User: The target is an Ltp family lipoprotein from the Terrabacteria group, possibly just one domain: MRSQLVSFEKYSQEASDYAVDNAGIDYNKQALEKAKQYQDTLAMSPDAIRDQLVNFDKFTQEEADYAVANLK
My starting antibody Fv is: VH: EVQLQQSGAELVKPGASVKLSCTASGFTIIDYAIHWVKQRPEQGLEWIGRINVKNGKTRYDPKFQGKATITADTSSNSAYLQVSSLTSEDTAVYYCARLAESGTSMDYWGQGTSVTVSS VL: DIQMTQTTSSLSASLGDRVTISCRASQDIGGYVNWYQQKPDGTVKLLIYYASKLQSGVPSRFSGSGSGTDYSLTISNLEQEDVATYFCQQINLEGVTFGGGTKLEIK

Predicted starting complex, target first:
């Protein structure tokens, strides 16, 4: 997701970072949606989901923490 | 001791269906995802699909969508793989495997079930 | 879809050797690579998970390393019981992919 925005190198890096930051609220929700998928399809524990979101999916630690805190 | 015990070898005719079983001991299957893997003679390992036993949700490799059906029965602590419309391409060893609680590896495998499709 | 490539399909080595089996992922997988041993009788066992963590009961002569897209399994002090085919693998929400396997033989 973030890497796709960076591929528009014709624009300044600041403009790319701004676009990602404005989607930051959506990234918390996207991390939560992904976390639910891990739980529902792979039966993963919350701690494993947190690690996967950061290390594989490349969410920030804060986004992963938000996602795990909001799992049922 | 964690074990996955699979049903015995099958000799089946083209066009038929087969249902293979995978019974867990040493753990309760409801807490895990169970995967099925195919290996044709002298070939590599090919993922078929998985089931999260607690909620019944499945996922299949596109090659097996409509061909394979994965189910589970918590009362018998077992998962099942049904393969339909059998052809010679379905002659293989079929493995079940448990997804580790971390969700990132298949930590225990069944012994495999040989299926031979012959006319 | 993530592809896992083992370019070496077979490998011949002597007892006591150190062998390294390579695996390349088509994209960064964050270390989420597993290694499996399949014995000639068909028995499959997990050896290494998360790139470098040794599964319980696996001899310490097995080790894993790598990051990003490039991963390897190392067998030190090769023993006769290590005759097997070795598969790398990744698991994600989309599914599971295995490398093509590397068959290890003792000459």
């Amino acid at each position: 997701m973030r890497s796709q925005l960076v591929s528009f190198e014709k624009y300044s890096q600041e403009a790319s970072d701004y676009a990602v930051d404005n989607a930051g609220i959506d990234y918390n929700k996207q991390a939560l949606e992904k976390a639910k998928q891990y739980q529902d399809t792979l039966a993963m524990s919350p701690d494993a989901i947190r690690d996967q979101l950061v290390n594989f999916d490349k969410f920030t630690q804060e986004e992963a923490d938000y996602a795990v805190a909001n799992l049922k | 001791e964690v074990q996955l015990q699979q049903s015995g070898a099958e000799l089946v005719k083209p066009g038929a269906s087969v249902k293979l079983s995978c019974t867990a001991s040493g753990f309760t299957i409801i807490d895990y995802a169970i995967h099925w893997v195919k290996q044709r003679p002298e070939q590599g390992l090919e993922w078929i699909g998985r089931i999260n036993v607690k909620n019944g949700k499945t996922r299949y490799d596109p090659k097996f969508q409509g061909k394979a059906t994965i189910t589970a029965d918590t009362s018998s602590n077992s998962a099942y793989l049904q393969v339909s419309s059998l052809t010679s391409e379905d002659t293989a060893v079929y493995y079940c495997a448990r997804l580790a609680e971390s969700g990132t590896s298949m930590d225990y495998w069944g012994q495999g079930t040989s299926v031979t499709v012959s006319s | 879809d993530i592809q896992m490539t083992q370019t070496t399909s077979s490998l011949s080595a002597s007892l006591g050797d150190r062998v390294t089996i390579s695996c390349r992922a088509s994209q960064d997988i964050g270390g989420y690579v597993n290694w499996y041993q399949q014995k000639p009788d068909g028995t499959v066992k997990l050896l290494i998970y998360y790139a470098s963590k040794l599964q319980s009961g696996v001899p310490s002569r097995f080790s894993g390393s790598g990051s990003g897209t490039d991963y390897s399994l190392t067998i030190s002090n090769l023993e006769q019981e290590d005759v097997a085919t070795y598969f790398c693998q990744q698991i994600n929400l989309e599914g599971v992919t295995f490398g093509g396997g590397t068959k290890l033989e003792i000459k």
How does it sit?

Model: Every structure and outcome here is a model's prediction, not a measurement. Numbering is sequential along each chain; HC and LC mark the antibody's heavy and light chains, and unmarked residues are the target's.

HC Ala33, HC Arg50 and HC Leu99 surround Leu42 at a helix end, while CDR-H2 binds around Asp40. LC Leu93 lies along the same helix, and CDR-L1 meets another bearing Gln52, Asn55 and Phe56.

User: What about tyrosine in place of HC Asp31, isoleucine in place of HC Leu99, aspartate in place of LC Tyr32 and histidine in place of LC Leu93?

Model: HC Asp31 grazes Ala43, HC Leu99 meets Leu42, LC Tyr32 covers Gln52, Asn55 and Phe56, and LC Leu93 contacts Lys34, Gln37 and Tyr38. This design ranks far lower, with no reliable pose. Making two packing residues polar may be responsible.

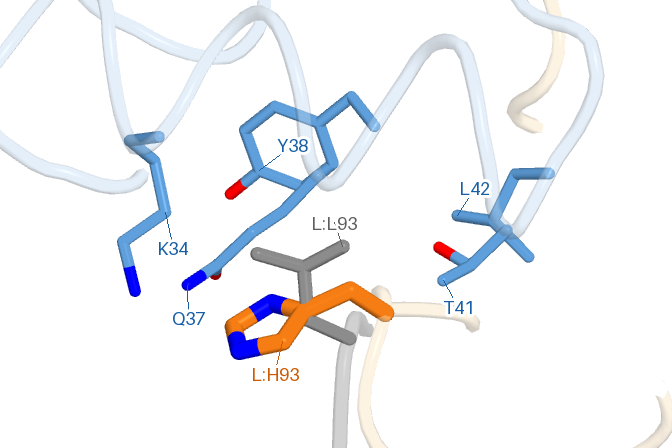
Histidine in place of LC Leu93 near Gln37 and Tyr38, with the old side chain gray, the new orange and target residues blue. Dashes in these pictures mark polar contacts in a single prediction; the discussion ignores those that don't recur across predictions.

User: Back at the start, what about leucine in place of HC Tyr32, glutamate in place of HC Lys57 and valine in place of LC Leu93?

Model: HC Tyr32 brushes Ala43, HC Lys57 salt-bridges Asp40, and LC Leu93 lines the helix. The combination is expected to reduce affinity. The bridge disappears and valine misses Lys34; repulsion between glutamate and Asp40 may contribute.

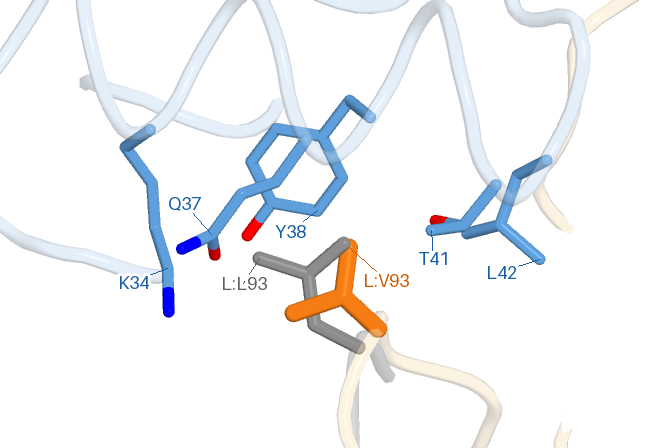
Valine in place of LC Leu93, with Lys34, Gln37 and Tyr38.

User: And phenylalanine in place of LC Ile91, a CDR-L3 residue just reaching Leu42 and Gln52?

Model: It ranks lower. The ring packs against Leu42, but LC Ile2 loses Phe56 and LC Asp28 loses its salt bridge to Lys58. The bulk may shift the light chain.

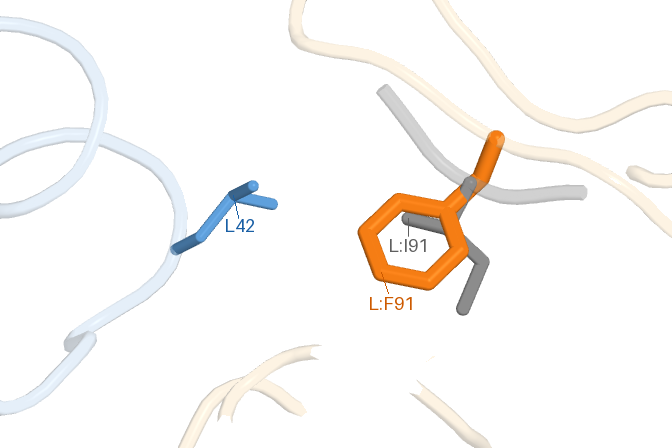
Phenylalanine in place of LC Ile91, with Leu42.

User: Valine in place of HC Tyr32, which skims Ala43 from CDR-H1?

Model: The ranking is essentially unchanged, so the start remains the current lead. Valine also skims Ala43, which HC Asn52 now contacts. The ring seems dispensable at this edge.

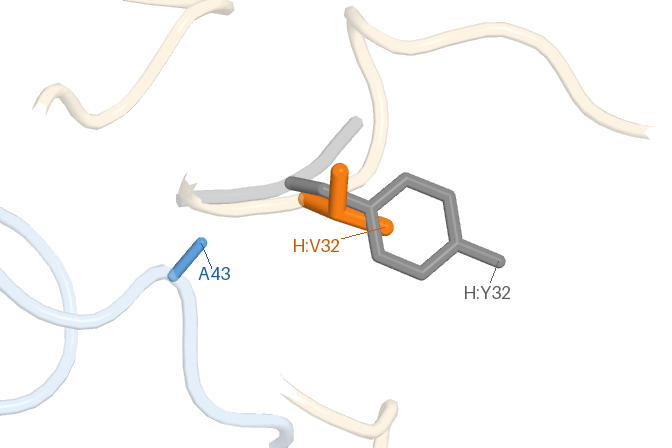
Valine in place of HC Tyr32, with Ala43.

User: Consider valine in place of HC Gly103, glutamate in place of LC Asp28, arginine in place of LC Gly30 and threonine in place of LC Ile91.

Model: LC Asp28 pairs with Lys58. The others touch lightly: HC Gly103 at Leu42 and Met44, LC Gly30 at Asn55 and Lys58, LC Ile91 at Leu42 and Gln52. A much weaker binder is expected, and no dependable pose emerges. Arginine near Lys58 could be repelled, though no substitution is isolated.

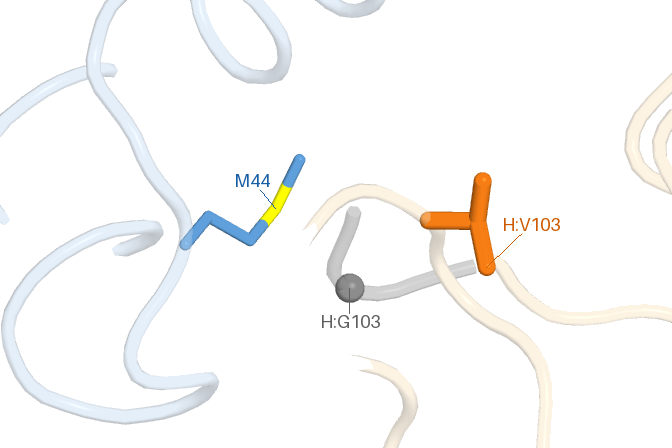
Valine in place of HC Gly103 near Met44, overlaid on the earlier pose.

User: What about tryptophan in place of HC Arg50, histidine in place of HC Asn55, tyrosine in place of HC Gly103 and isoleucine in place of LC Leu93?

Model: Originally these respectively pack against Leu42, hydrogen-bond to Asp40's backbone, graze Leu42 and Met44, and line the helix. The design ranks lower. Tryptophan keeps Leu42, tyrosine brushes Ala48 and Asp51, and isoleucine trades Lys34 for Thr41. Histidine contacts Asp40 without the hydrogen bond, a possible cost.

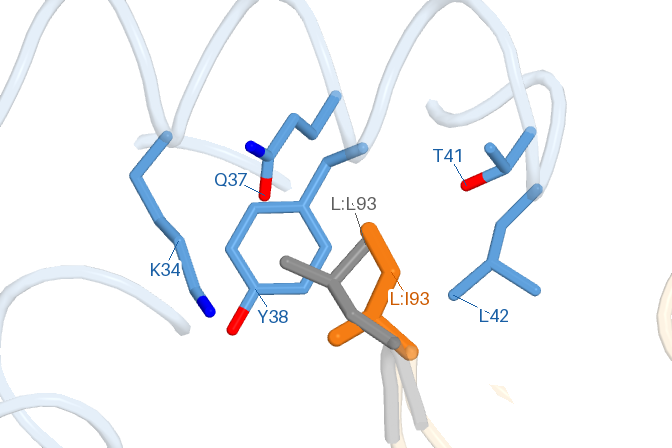
Isoleucine in place of LC Leu93, with Gln37, Tyr38 and Thr41.

User: Take phenylalanine in place of HC Tyr32, serine in place of HC Asn55, methionine in place of HC Leu99 and arginine in place of LC Tyr32.

Model: The HC residues meet Ala43, Asp40 and Leu42 respectively; LC Tyr32 both packs on its helix and bonds to the Asp51 and Gln52 backbones. These substitutions are expected to reduce affinity. Methionine retains Leu42, but serine loses the Asp40 bond, arginine keeps only Phe56, and other LC contacts vanish. A flexible arginine probably replaces the flat ring poorly.

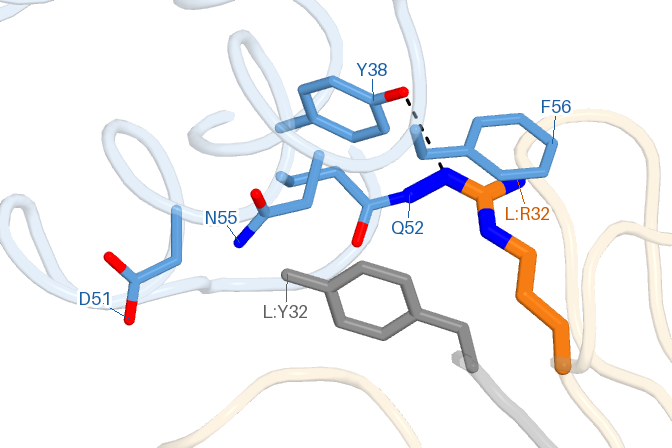
Arginine in place of LC Tyr32, with Asp51, Gln52, Asn55 and Phe56.

User: Arginine in place of HC Glu101, which lightly touches the Ala43–Ser45 loop from CDR-H3?

Model: This is expected to enhance affinity and becomes the current lead. Arginine hydrogen-bonds to Ala43's backbone, while its own backbone bonds with Ser45. Its long side chain donates hydrogen bonds, which likely suits an exposed carbonyl that glutamate cannot satisfy.

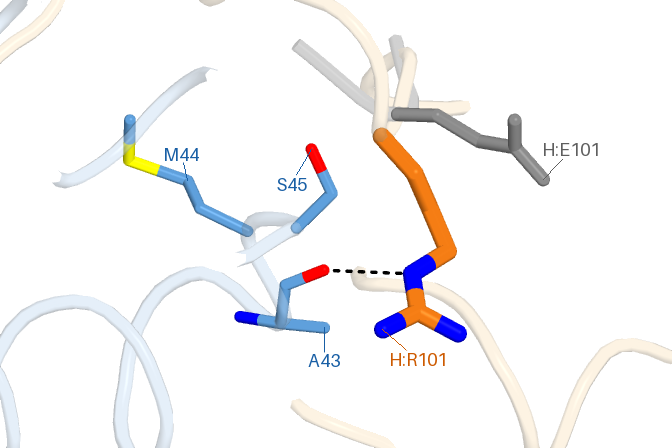
Arginine in place of HC Glu101, with Ala43, Met44 and Ser45.

User: Phenylalanine in place of LC Ile29, which rests against Phe56?

Model: It ranks about level, so the current lead stands. The ring hardly reaches Phe56 and LC Tyr32 loses Asn55, while LC Leu93 gains Thr41, perhaps compensating.

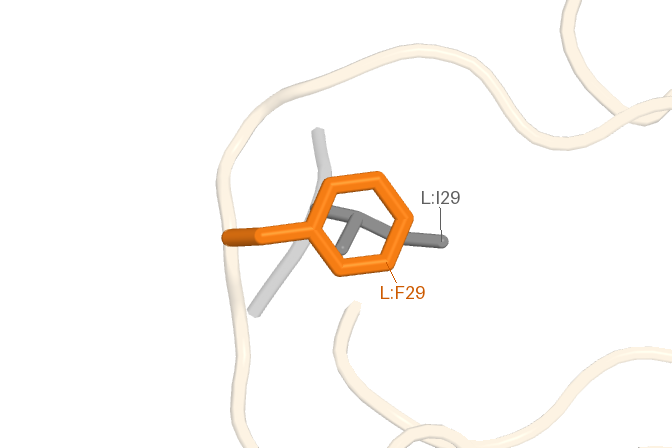
Phenylalanine in place of LC Ile29, with the old binder overlaid on the new pose and no target residue near enough to draw.

User: Histidine in place of HC Asn52, which bonds to the Gln39 and Asp40 backbones?

Model: Little change in affinity is expected, and it is not kept. Histidine retains the Gln39 bond and packs against Asp40, Thr41 and Ala43. That may offset losing the Asp40 bond and HC Lys57's salt bridge.

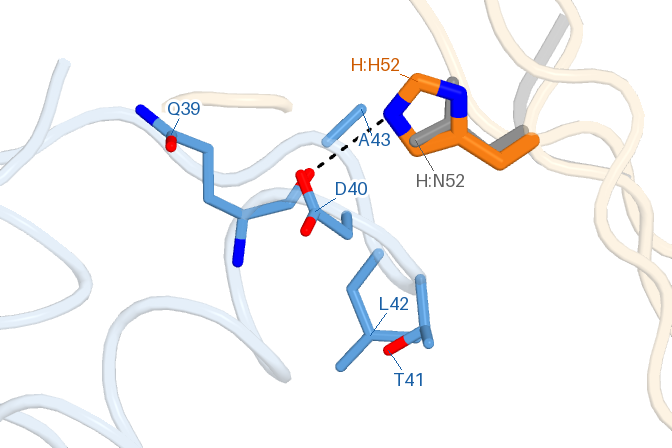
Histidine in place of HC Asn52, with Gln39, Asp40, Thr41 and Ala43.

User: How about aspartate in place of HC Asn52, glutamate in place of HC Arg101 and phenylalanine in place of HC Gly103?

Model: The first two bond to the target's backbone, and the glycine now grazes Ala48. The design ranks far lower and has no trustworthy pose. Both acids probably face carbonyls they cannot donate hydrogen bonds to.

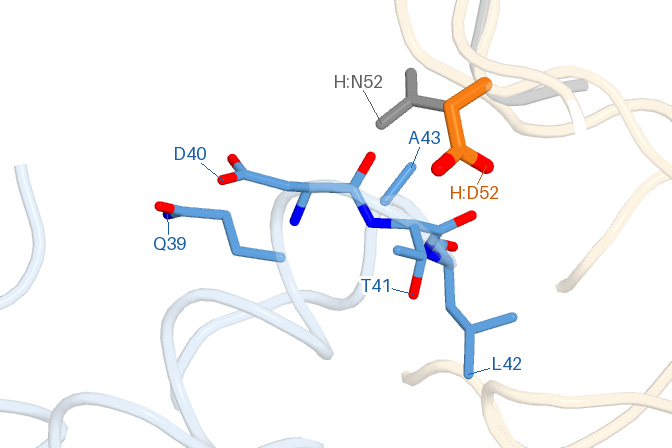
Aspartate in place of HC Asn52 near Gln39 and Asp40, overlaid on the earlier pose.

User: And glutamate in place of HC Arg101, with histidine in place of LC Ile29 and serine in place of LC Asn92?

Model: The arginine holds Ala43 and Ser45, and both LC residues contact Phe56. Expect a much weaker binder. Glutamate bonds to Ser45 but not Ala43, and neither new LC residue keeps steady contact. Loosening both regions together may explain the drop.

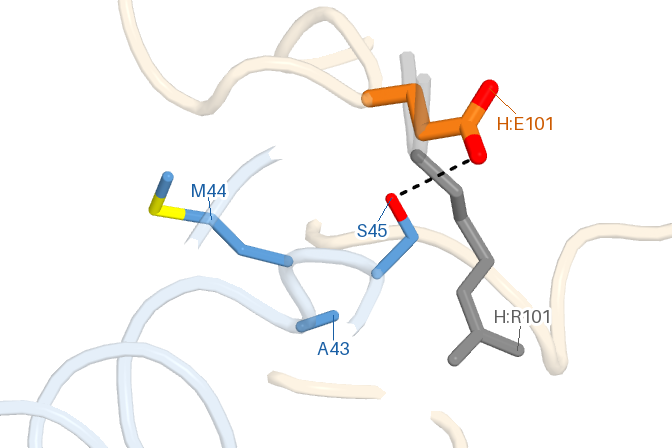
Glutamate in place of HC Arg101, with Ala43, Met44 and Ser45.

User: Tyrosine in place of LC Ile91, which now just brushes Gln52?

Model: Tyrosine ranks lower. It reaches Leu42, but HC Arg50 loses a bond it makes to Thr41's backbone in the current lead. Like phenylalanine, it may be too bulky here.

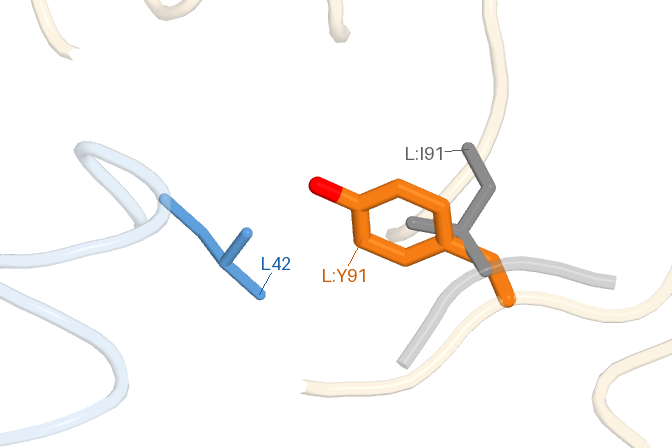
Tyrosine in place of LC Ile91, with Leu42.

User: What about alanine in place of LC Gly30, asparagine in place of LC Ser52 and threonine in place of LC Asn92?

Model: LC Gly30 grazes Asn55, LC Ser52 has no steady contact, and LC Asn92 meets Phe56. A stronger binder is expected, so all three enter the current lead. Alanine and threonine both pack against Phe56, LC Asn52 stays clear, and HC Lys57's salt bridge goes. Small methyl-bearing side chains plausibly suit that ring, though credit cannot be divided.

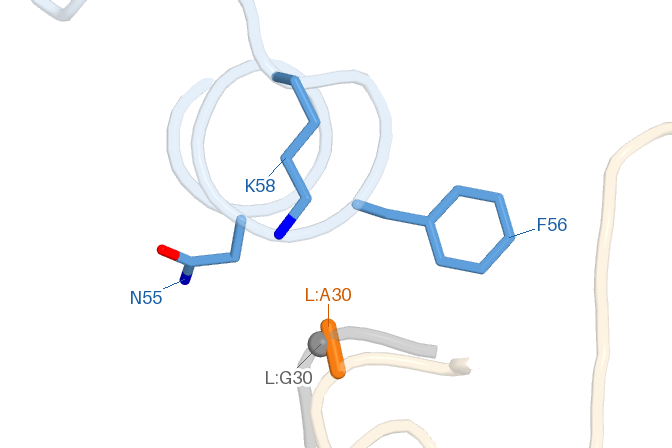
Alanine in place of LC Gly30, with Asn55, Phe56 and Lys58.

User: Histidine in place of LC Tyr32, which bonds to Asp51's backbone and covers Gln52, Asn55 and Phe56?

Model: This alone is expected to reduce affinity sharply. Histidine bonds to Gln52 and still contacts Asn55 and Phe56, but loses the Asp51 bond and Gln52 packing. Tyrosine's larger ring and far-reaching hydroxyl apparently matter.

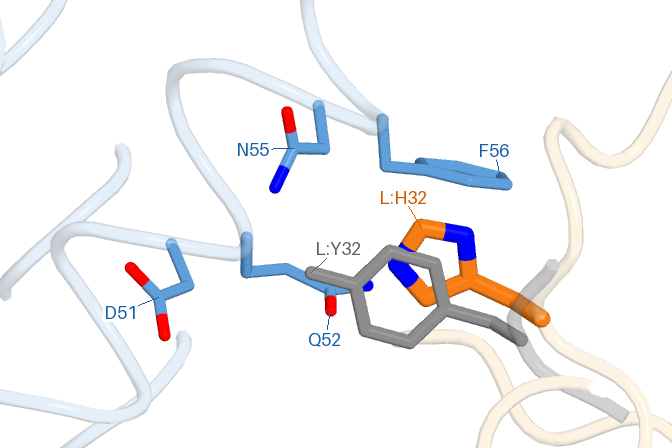
Histidine in place of LC Tyr32, with Asp51, Gln52, Asn55 and Phe56.

User: Consider leucine in place of HC Ala33, isoleucine in place of HC Arg50 and histidine in place of HC Asn55.

Model: The first two flank Leu42; HC Arg50 and HC Asn55 bond to the Thr41 and Asp40 backbones respectively. The design ranks far lower, without a credible pose. Crowding Leu42 and disrupting those bonds are possible causes.

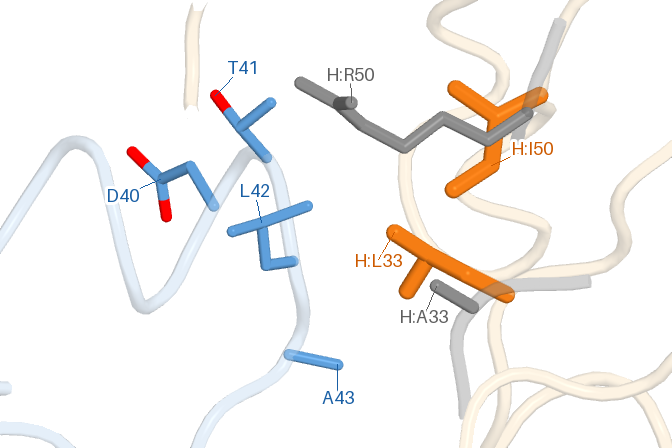
Leucine in place of HC Ala33 and isoleucine in place of HC Arg50, with Asp40, Thr41 and Leu42.

User: What about valine in place of HC Ala33, leucine in place of HC Lys57, phenylalanine in place of HC Gly103 and serine in place of LC Gly95?

Model: The HC residues touch Leu42, Thr41 and, faintly, Ala48; LC Gly95 has no steady contact. This design ranks higher and becomes the current lead. The replacements keep the same partners and LC Leu93 gains Thr41, although HC Arg50 and HC Asn52 each lose a backbone bond. Snugger hydrophobic packing could explain it, but the contacts do not settle that.

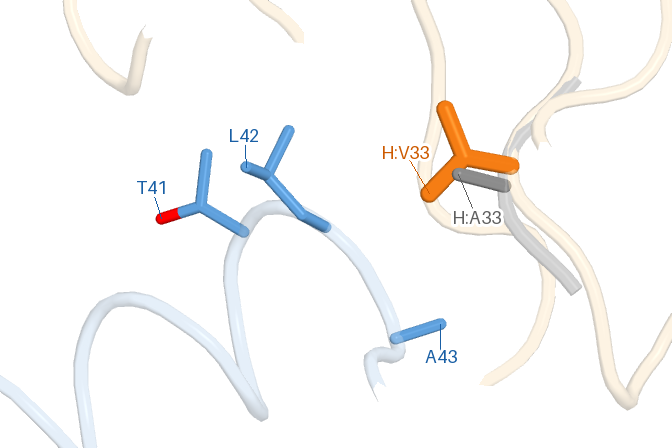
Valine in place of HC Ala33, with Thr41, Leu42 and Ala43.

User: And leucine in place of HC Val33, tryptophan in place of LC Tyr50 and lysine in place of LC Leu93?

Model: HC Val33 meets Leu42, LC Tyr50 hydrogen-bonds to Asn55 from CDR-L2, and LC Leu93 spans Gln37, Tyr38, Thr41 and Leu42. A far weaker binder is expected, with no convincing pose. Leucine may crowd Leu42, tryptophan lacks the hydroxyl, and lysine brings charge to a packing site.

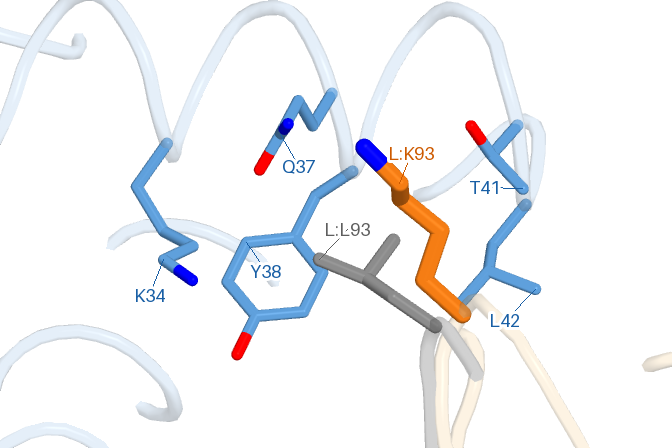
Lysine in place of LC Leu93 near Gln37, Tyr38, Thr41 and Leu42, overlaid on the earlier pose.

User: Which design is best overall, and what does this target want?

Model: The current lead, which ranks far above the start and has a confidently predicted interface: VH: EVQLQQSGAELVKPGASVKLSCTASGFTIIDYVIHWVKQRPEQGLEWIGRINVKNGLTRYDPKFQGKATITADTSSNSAYLQVSSLTSEDTAVYYCARLARSFTSMDYWGQGTSVTVSS VL: DIQMTQTTSSLSASLGDRVTISCRASQDIAGYVNWYQQKPDGTVKLLIYYANKLQSGVPSRFSGSGSGTDYSLTISNLEQEDVATYFCQQITLESVTFGGGTKLEIK

It carries HC Val33, HC Leu57, HC Arg101, HC Phe103, LC Ala30, LC Asn52, LC Thr92 and LC Ser95.

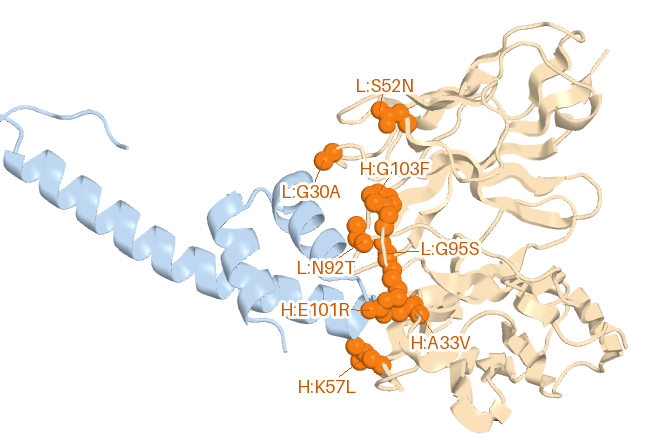
The final complex, with the target pale blue, the binder pale orange and changed side chains as orange spheres.

The predictions favor enclosing Leu42 with HC Val33, HC Arg50, HC Leu99 and LC Leu93, with HC Leu57 against Thr41. They favor hydrogen-bond donors facing the target's backbone: HC Asn52 and HC Asn55 at Asp40, and HC Arg101 at Ala43. Around Phe56, they favor LC Tyr32 with compact LC Ala30 and LC Thr92, while LC Tyr50 bonds to Asn55. The starting salt bridges appear dispensable.

Single substitutions argue against aromatics at LC 91, histidine at LC 32 and glutamate at HC 101. Less certainly, since the evidence comes from combinations, avoid acids near Asp40, leucine at HC 33 and polar side chains at LC 93.